# Designing a minibinder against RimI

The target was ribosomal protein S18 acetylase RimI, from Roseobacteraceae.

Target sequence: MSSIRDATARDVPALADLWDQAWQSSHAGLVPADLLPHRNRESFRRRLERMVGRIRLAEAPDGAPLGFCVIDSAGQGEIDQLFVTAAAQGTGVAQALLADGEARLAAAGCSRPRLLCTQGNRRAERFYARNGWTSLGPRQVPVTTDDGDMPLTCLIFEKDLEALPAA

Starting binder: MEVTVLENQVSLRIPKEDMSERMKAAIKNIEENVPVEIYRSKSGKVYLVVDEENAPELFRLLRRIFRSGDYEALYEKYAQ

A model of the two together, with the target as the first chain:
């Protein structure tokens, strides 16, 4: 049974490994070549360092990381990142992390948060759709690289958190 | 130069090696006359992103730079 907690700076090295492995598996074949040099373990480590405080970590009973979710409750609200290990796919961990993030966004007053799903990532598309997120269609959105921002084609998803069933 | 077409947007990737004085002038002209998102990389690449409704004017301003055939289908679609 997994548990979810706030990540700390001590978790960053393991999460960088997790993020890199999951990203390469799901994204490397989908993104423009210009992006590839800027998405590696070290780049993920630097990004995670800046995200501490917004990272929810799912871990196994023995402390092994299973996945993480990054939220941003500024403005409209966002699920910034959601990744799980290959072993955690199909086990409910991603769904638990997503629900945790949605609850935190709702508690922060974000009624219609958004998330970006790289176009072509059909596993993620289906996952978000099954969890009540609605695609608003594809759009070129800025992503950060060491060479400056560049556009990436993503599906924009949105969810109405106030339409959820009453507790 | 590479072109990406989505159902609602068109984007161009202009690498450093394509950044002639004519290309720079065209980009400036587009920036001044077309609602466009521009991304300028540190390495000298430029990306231009426009909504589909603005693609005709984008391609009109780039006509003299595109070689024949490189974008003909896109030109026929948008520059009508």
């Amino acid at each position: 049974m997994s548990s979810i907690r706030d990540a700390t700076a001590r978790d960053v090295p393991a999460l960088a490994d997790l993020w890199d492995q999951a990203w390469q598996s799901s994204h490397a074949g989908l993104v423009p070549a210009d992006l590839l040099p800027h998405r590696n373990r070290e780049s993920f480590r630097r990004r995670l360092e800046r995200m501490v405080g917004r990272i929810r970590l799912a871990e196994a009973p023995d402390g092994a990381p299973l996945g993480f979710c990054v939220i941003d409750s500024a403005g409209q609200g966002e699920i910034d990142q959601l990744f799980v290990t290959a072993a955690a796919q199909g086990t409910g961990v991603a769904q638990a992390l997503l629900a945790d993030g949605e609850a935190r966004l709702a508690a922060a007053g974000c009624s219609r948060p958004r998330l970006l799903c790289t176009q072509g990532n059909r596993r993620a598309e289906r996952f978000y759709a099954r969890n009540g997120w609605t695609s608003l269609g594809p759009r070129q959105v800025p992503v950060t690289t060491d060479d400056g921002d560049m556009p990436l084609t993503c599906l924009i998803f949105e969810k109405d958190l106030e339409a959820l069933p009453a507790a | 130069m590479e072109v990406t077409v989505l159902e609602n947007q068109v984007s161009l990737r202009i690498p450093k090696e394509d950044m002639s004085e004519r290309m720079k002038a065209a980009i400036k002209n587009i920036e001044e006359n077309v609602p466009v998102e521009i991304y300028r990389s540190k390495s000298g690449k430029v990306y231009l992103v426009v909504d589909e409704e603005n693609a005709p004017e984008l391609f009109r301003l780039l006509r003299r730079i595109f070689r024949s055939g490189d974008y003909e289908a896109l030109y026929e679609k948008y520059a009508q």

All structures and binding effects described here came from computation, not measurement.

## The binder's loops and sheet

Putting K to F at position 42 into the starting binder, the first baseline, lowered predicted affinity. In this binder loop, F42 lay against target D146, D147 and G148 and kept the backbone hydrogen bonds to D147, but lost the one K42 made to the backbone of D146. A positive, polar side chain probably suited this acidic loop better than a ring. The edit was dropped.

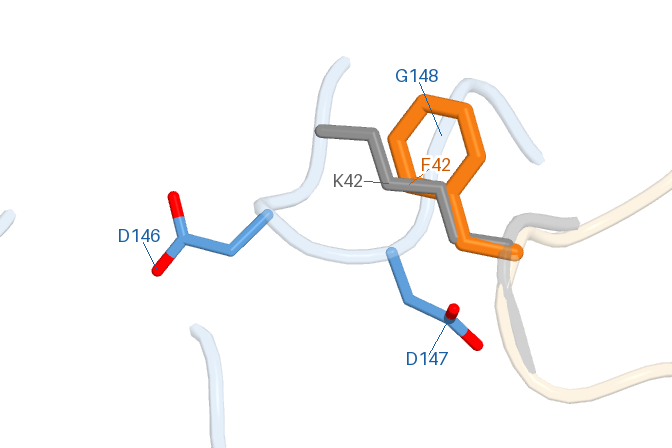
K to F at position 42 beside target D146, D147 and G148, with the old side chain gray, the new one orange and target residues blue. These views use one predicted model apiece and draw its polar contacts as dashes; only those that persist from model to model count as bonds in the text.

The next mutant combined Q to T at position 9, S to M at 11, Y to W at 39 and S to D at 43, and appeared highly detrimental to predicted binding. It could not be placed reliably on the target. Binder Y39 had rested on target P142, D149, M150 and P151, where tryptophan may have been too bulky, and D43 may have repelled target D147. The baseline stayed.

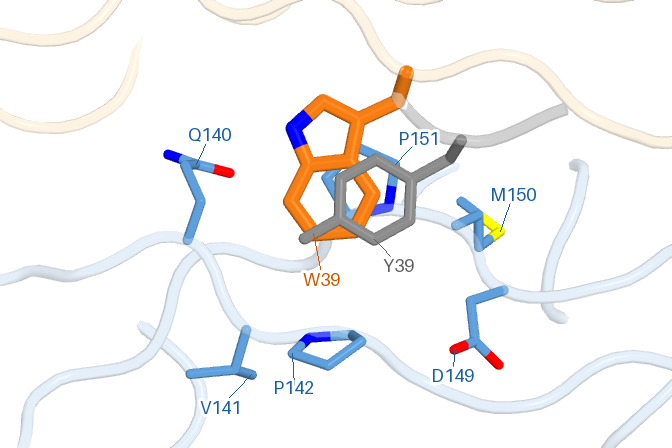
Y to W at position 39, with target P142, D149, M150 and P151.

The mutant with E to P at position 7, N to D at 8, P to A at 56 and I to V at 65 showed better predicted binding and became the baseline. Binder E7 had made no lasting contact, whereas P7 packed against target P138. Its neighbor D8 gave up the hydrogen bond from N8 to the P138 backbone and only grazed target R139. Helix positions 56 and 65 stayed clear of the target. The new proline contact was a plausible cause, though no edit was tested alone.

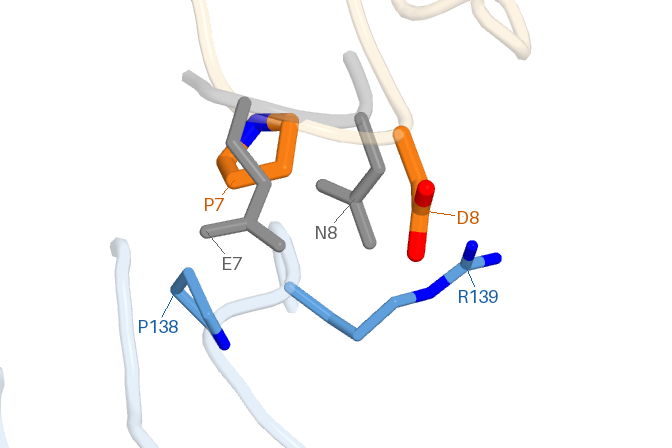
E to P at position 7 and N to D at 8, with target P138 and R139.

## The strands facing target Q140 and P151

Against this baseline, Y to K at position 39, S to E at 41, Y to M at 47 and D to E at 51 sharply lowered predicted affinity. No dependable complex emerged. The mutant removed both binder tyrosines covering target M150 and P151, including the Y47 hydroxyl that had bonded to target D34. It also put an acid where S41 had bonded to target D147. Any of these could have contributed.

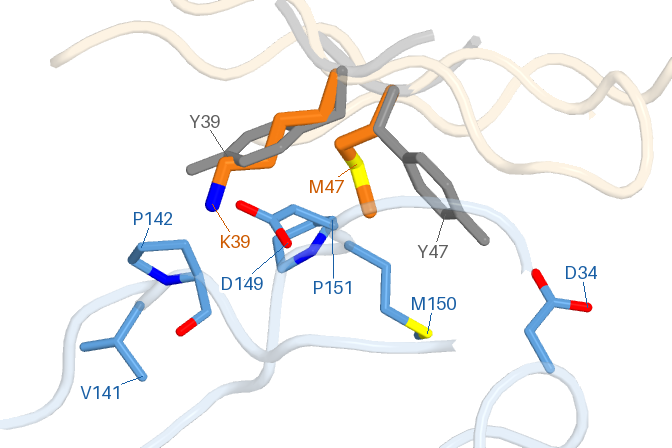
Y to K at position 39 and Y to M at 47, overlaid on the earlier pose with target D34, P142, M150 and P151.

When L to M at position 6, S to T at 11, Y to L at 39 and S to V at 41 went into the binder, computed affinity fell steeply. The binding mode was uncertain, so only the old contacts offered clues. Leucine lacked the flat ring that Y39 had laid on the target's prolines, and valine lacked the hydroxyl that S41 had offered target D147.

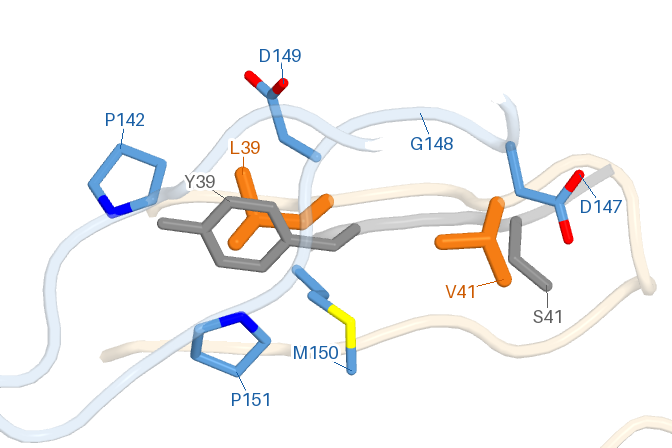
Y to L at position 39 and S to V at 41, with target P142, D147, M150 and P151.

Together, L to A at position 6, Q to R at 9, S to N at 41 and D to N at 51 appeared very damaging to predicted binding. Binder L6 had covered target R139, Q140 and T153, but the smaller A6 reached only Q140. Binder R9 lost the hydrogen bond to the Q140 backbone, and neutral N51 lost the salt bridge to R139. Binder N41 bonded to the backbone of target D149 instead of to D147. New hydrogen bonds from binder T4 and D8 to Q140 apparently could not compensate.

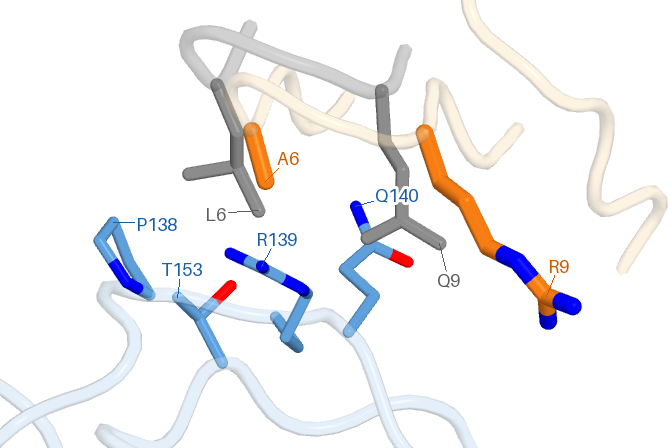
L to A at position 6 and Q to R at 9, with target P138, R139, Q140 and T153.

The mutant with D to E at position 18 showed essentially unchanged predicted binding. Neither acid engaged the target from this binder loop, and the edit was not kept.

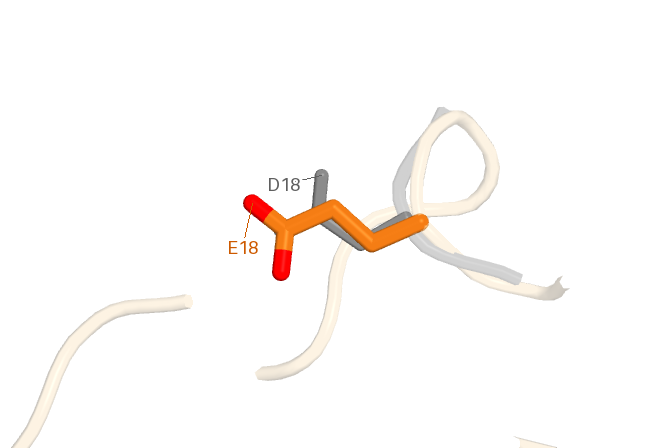
D to E at position 18, with no target residue close enough to draw.

Relative to the baseline, Q to L at position 9, Y to P at 39, S to T at 41 and Y to F at 47 greatly reduced modelled affinity. No trustworthy pose was found. Proline removed the ring at 39 and may have distorted the binder's third strand. Binder L9 and F47 also lacked the polar groups suited to bonding with target Q140 and D34, respectively.

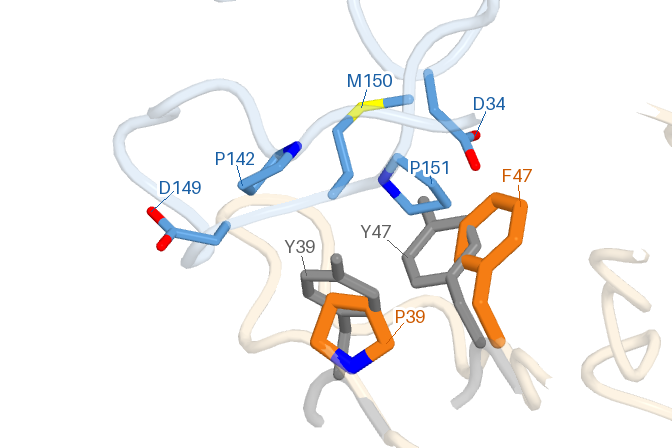
Y to P at position 39 and Y to F at 47, overlaid on the earlier pose with target D34, P142, M150 and P151.

With Q to R at position 9, S to Q at 11, Y to L at 39 and D to E at 51 in the binder, predicted affinity dropped heavily. The mutant's placement was again unresolved. It lost the Y39 ring and enlarged two binder residues that had sat against target Q140, while R9 brought positive charge near target R139. These effects could not be separated.

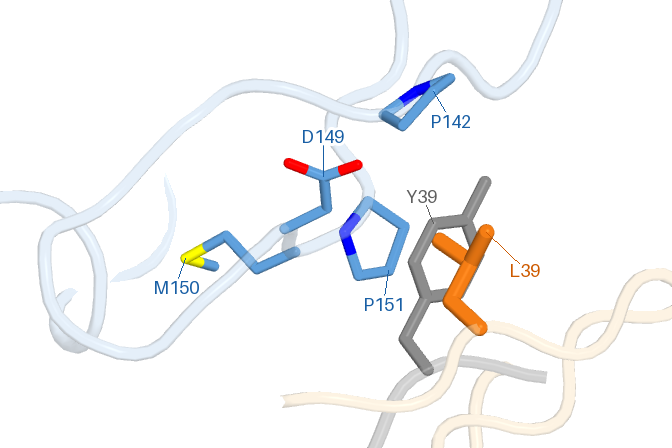
Y to L at position 39, with target P142, D149, M150 and P151.

A to R at position 73 appeared inconsequential for predicted binding. This site in the binder's third helix had no stable contact with the target before or after, and the baseline kept alanine.

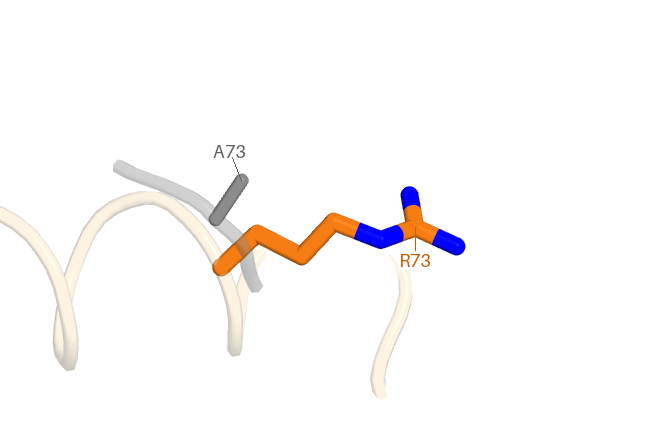
A to R at position 73, with no target residue near enough to show.

## The D147 loop and the binder's first strand

The mutant with S to R at position 43 showed poorer predicted binding. Binder S43 had hydrogen-bonded to target D147 through both backbone and side chain, whereas R43 merely leaned on it. Hydrogen bonds from binder S41 and K42 to D147 disappeared too, as did the packing of binder R13 on target D34. Despite its complementary charge, arginine seemed to disrupt the snug arrangement that serine allowed. The edit was dropped.

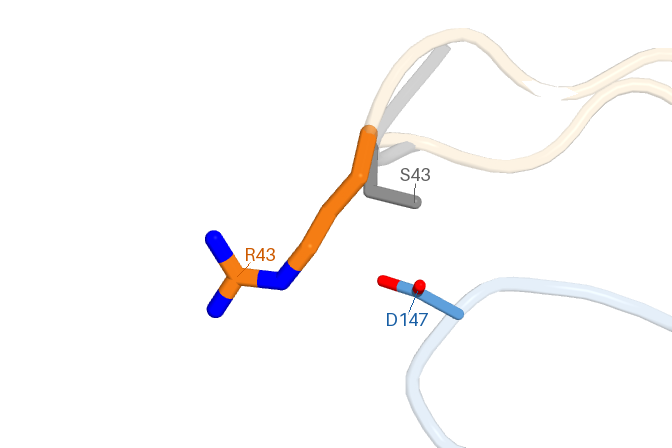
S to R at position 43, beside target D147.

Compared with the baseline, T to S at position 4, P to W at 7, S to K at 43 and Y to H at 47 cut predicted affinity severely. No reliable structure of the complex resulted. The mutant replaced the serine holding target D147, the proline against target P138 and the tyrosine spanning target D34, M150 and P151, so several losses may have added up.

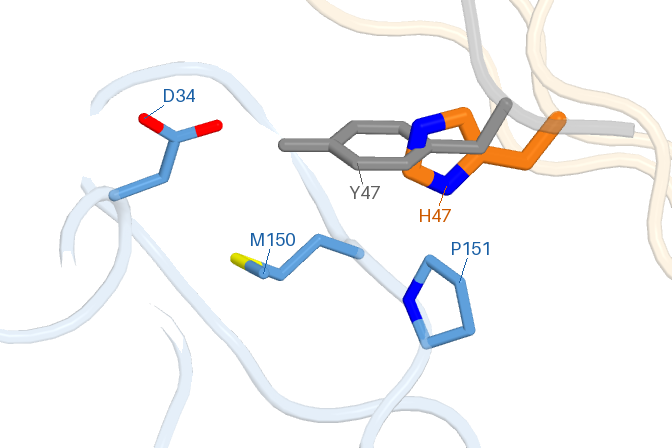
Y to H at position 47, with target D34, M150 and P151.

Introducing T to N at position 4, L to Y at 6, S to F at 41 and V to T at 49 made expected affinity fall a long way. The pose was too uncertain to interpret. Large rings may have crowded the sites of binder L6, against target R139, Q140 and T153, and binder S41, against target D147. Threonine also added polarity where binder V49 had met target Q140 and P151.

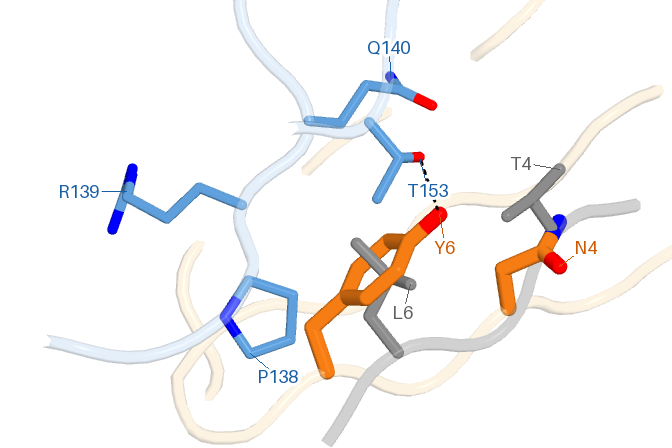
L to Y at position 6 and T to N at 4, with target P138, R139, Q140 and T153.

## The edge near target R139

D to E at position 51, on its own, appeared beneficial to predicted binding and entered the baseline. Both acids formed a salt bridge from the binder's fourth strand to target R139, so the contacts alone did not explain the gain. The longer glutamate may have reached the arginine with less strain. This suggested that the two earlier mutants containing E51 had suffered from their other edits.

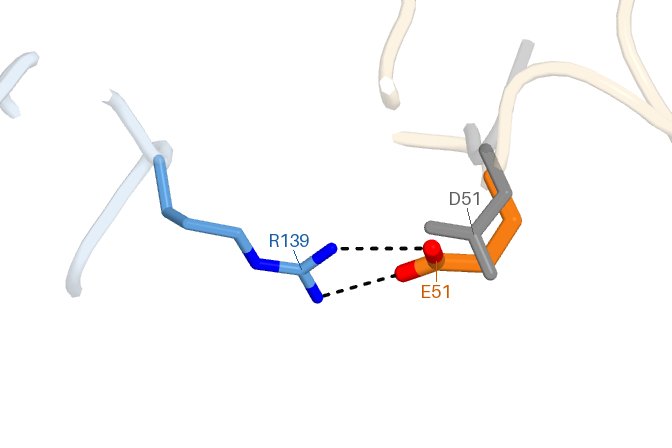
D to E at position 51, beside target R139.

The mutant with L to V at position 6, S to T at 41, K to R at 45 and V to P at 49 showed much poorer predicted binding, and its pose moved. Binder V6 left target P138, R139, Q140 and T153 and only brushed target G29 to P32. Binder R45 formed a salt bridge with target D34, where K45 had paired with D147. Binder T41 and P49 kept their partners, but the P7 contact with P138 and the E51 bridge to R139 vanished. Proline in the fourth strand or the shorter residue at 6 may have prompted the shift.

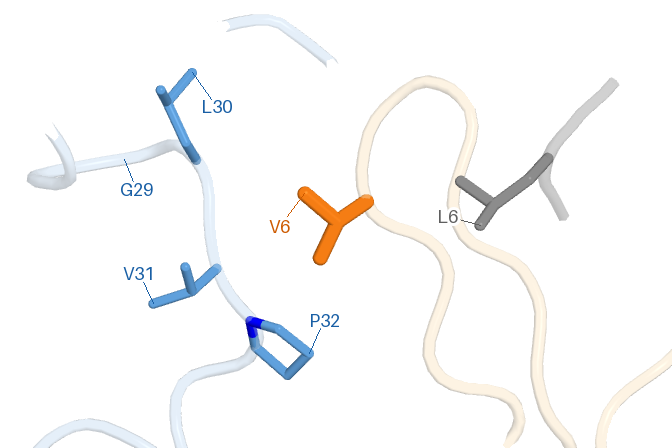
L to V at position 6, with the old binder overlaid on the new pose near target G29, L30, V31 and P32.

L to I at position 61 kept predicted affinity about at baseline. Neither residue in the binder's second helix made lasting contact with the target, and the edit was not carried forward.

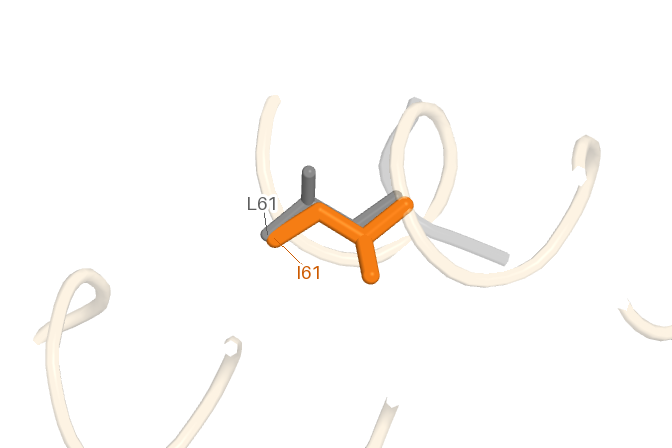
L to I at position 61, with no target residue within drawing range.

## The whole interface

The best design carried E to P at position 7, N to D at 8, D to E at 51, P to A at 56 and I to V at 65. Its predicted binding was far better than the starting binder's, and its interface was modelled with confidence.

Final binder: MEVTVLPDQVSLRIPKEDMSERMKAAIKNIEENVPVEIYRSKSGKVYLVVEEENAAELFRLLRRVFRSGDYEALYEKYAQ

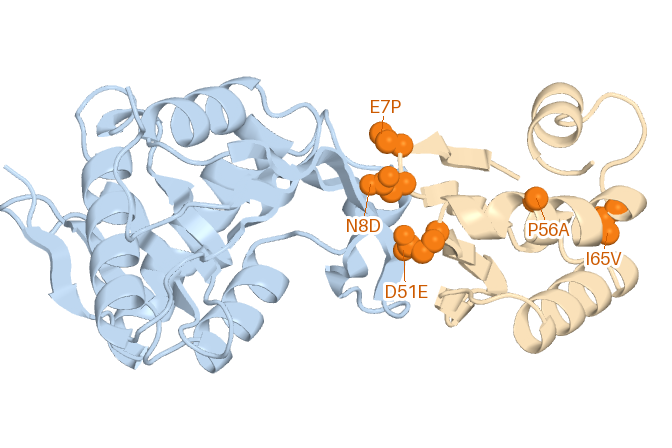
The final complex, with the target pale blue, the binder pale orange and the side chains that differ from the start as orange spheres.

For the target's D146 and D147 loop, the predictions favored a polar cradle of binder S41, K42 and S43, with K45 supplying a salt bridge. Phenylalanine at 42 and arginine at 43 were each unfavorable alone. At target R139, they favored an acid at binder position 51, glutamate over aspartate.

Between these sites, the favored design laid binder Y39, Y47 and V49 over the patch around target P151. Binder L6, P7, Q9 and S11 lined target P138 to Q140, while R13 and Y47 held target D34. Support for these residues was less direct, since none was edited alone, but every mutant replacing L6, Q9, Y39 or Y47 fared far worse.

Overall, the predictions favored keeping the tyrosines and the small hydrogen-bonding residues around D147, and avoiding new prolines in the contacting strands or several simultaneous edits across the sheet. Single edits away from the interface made little difference.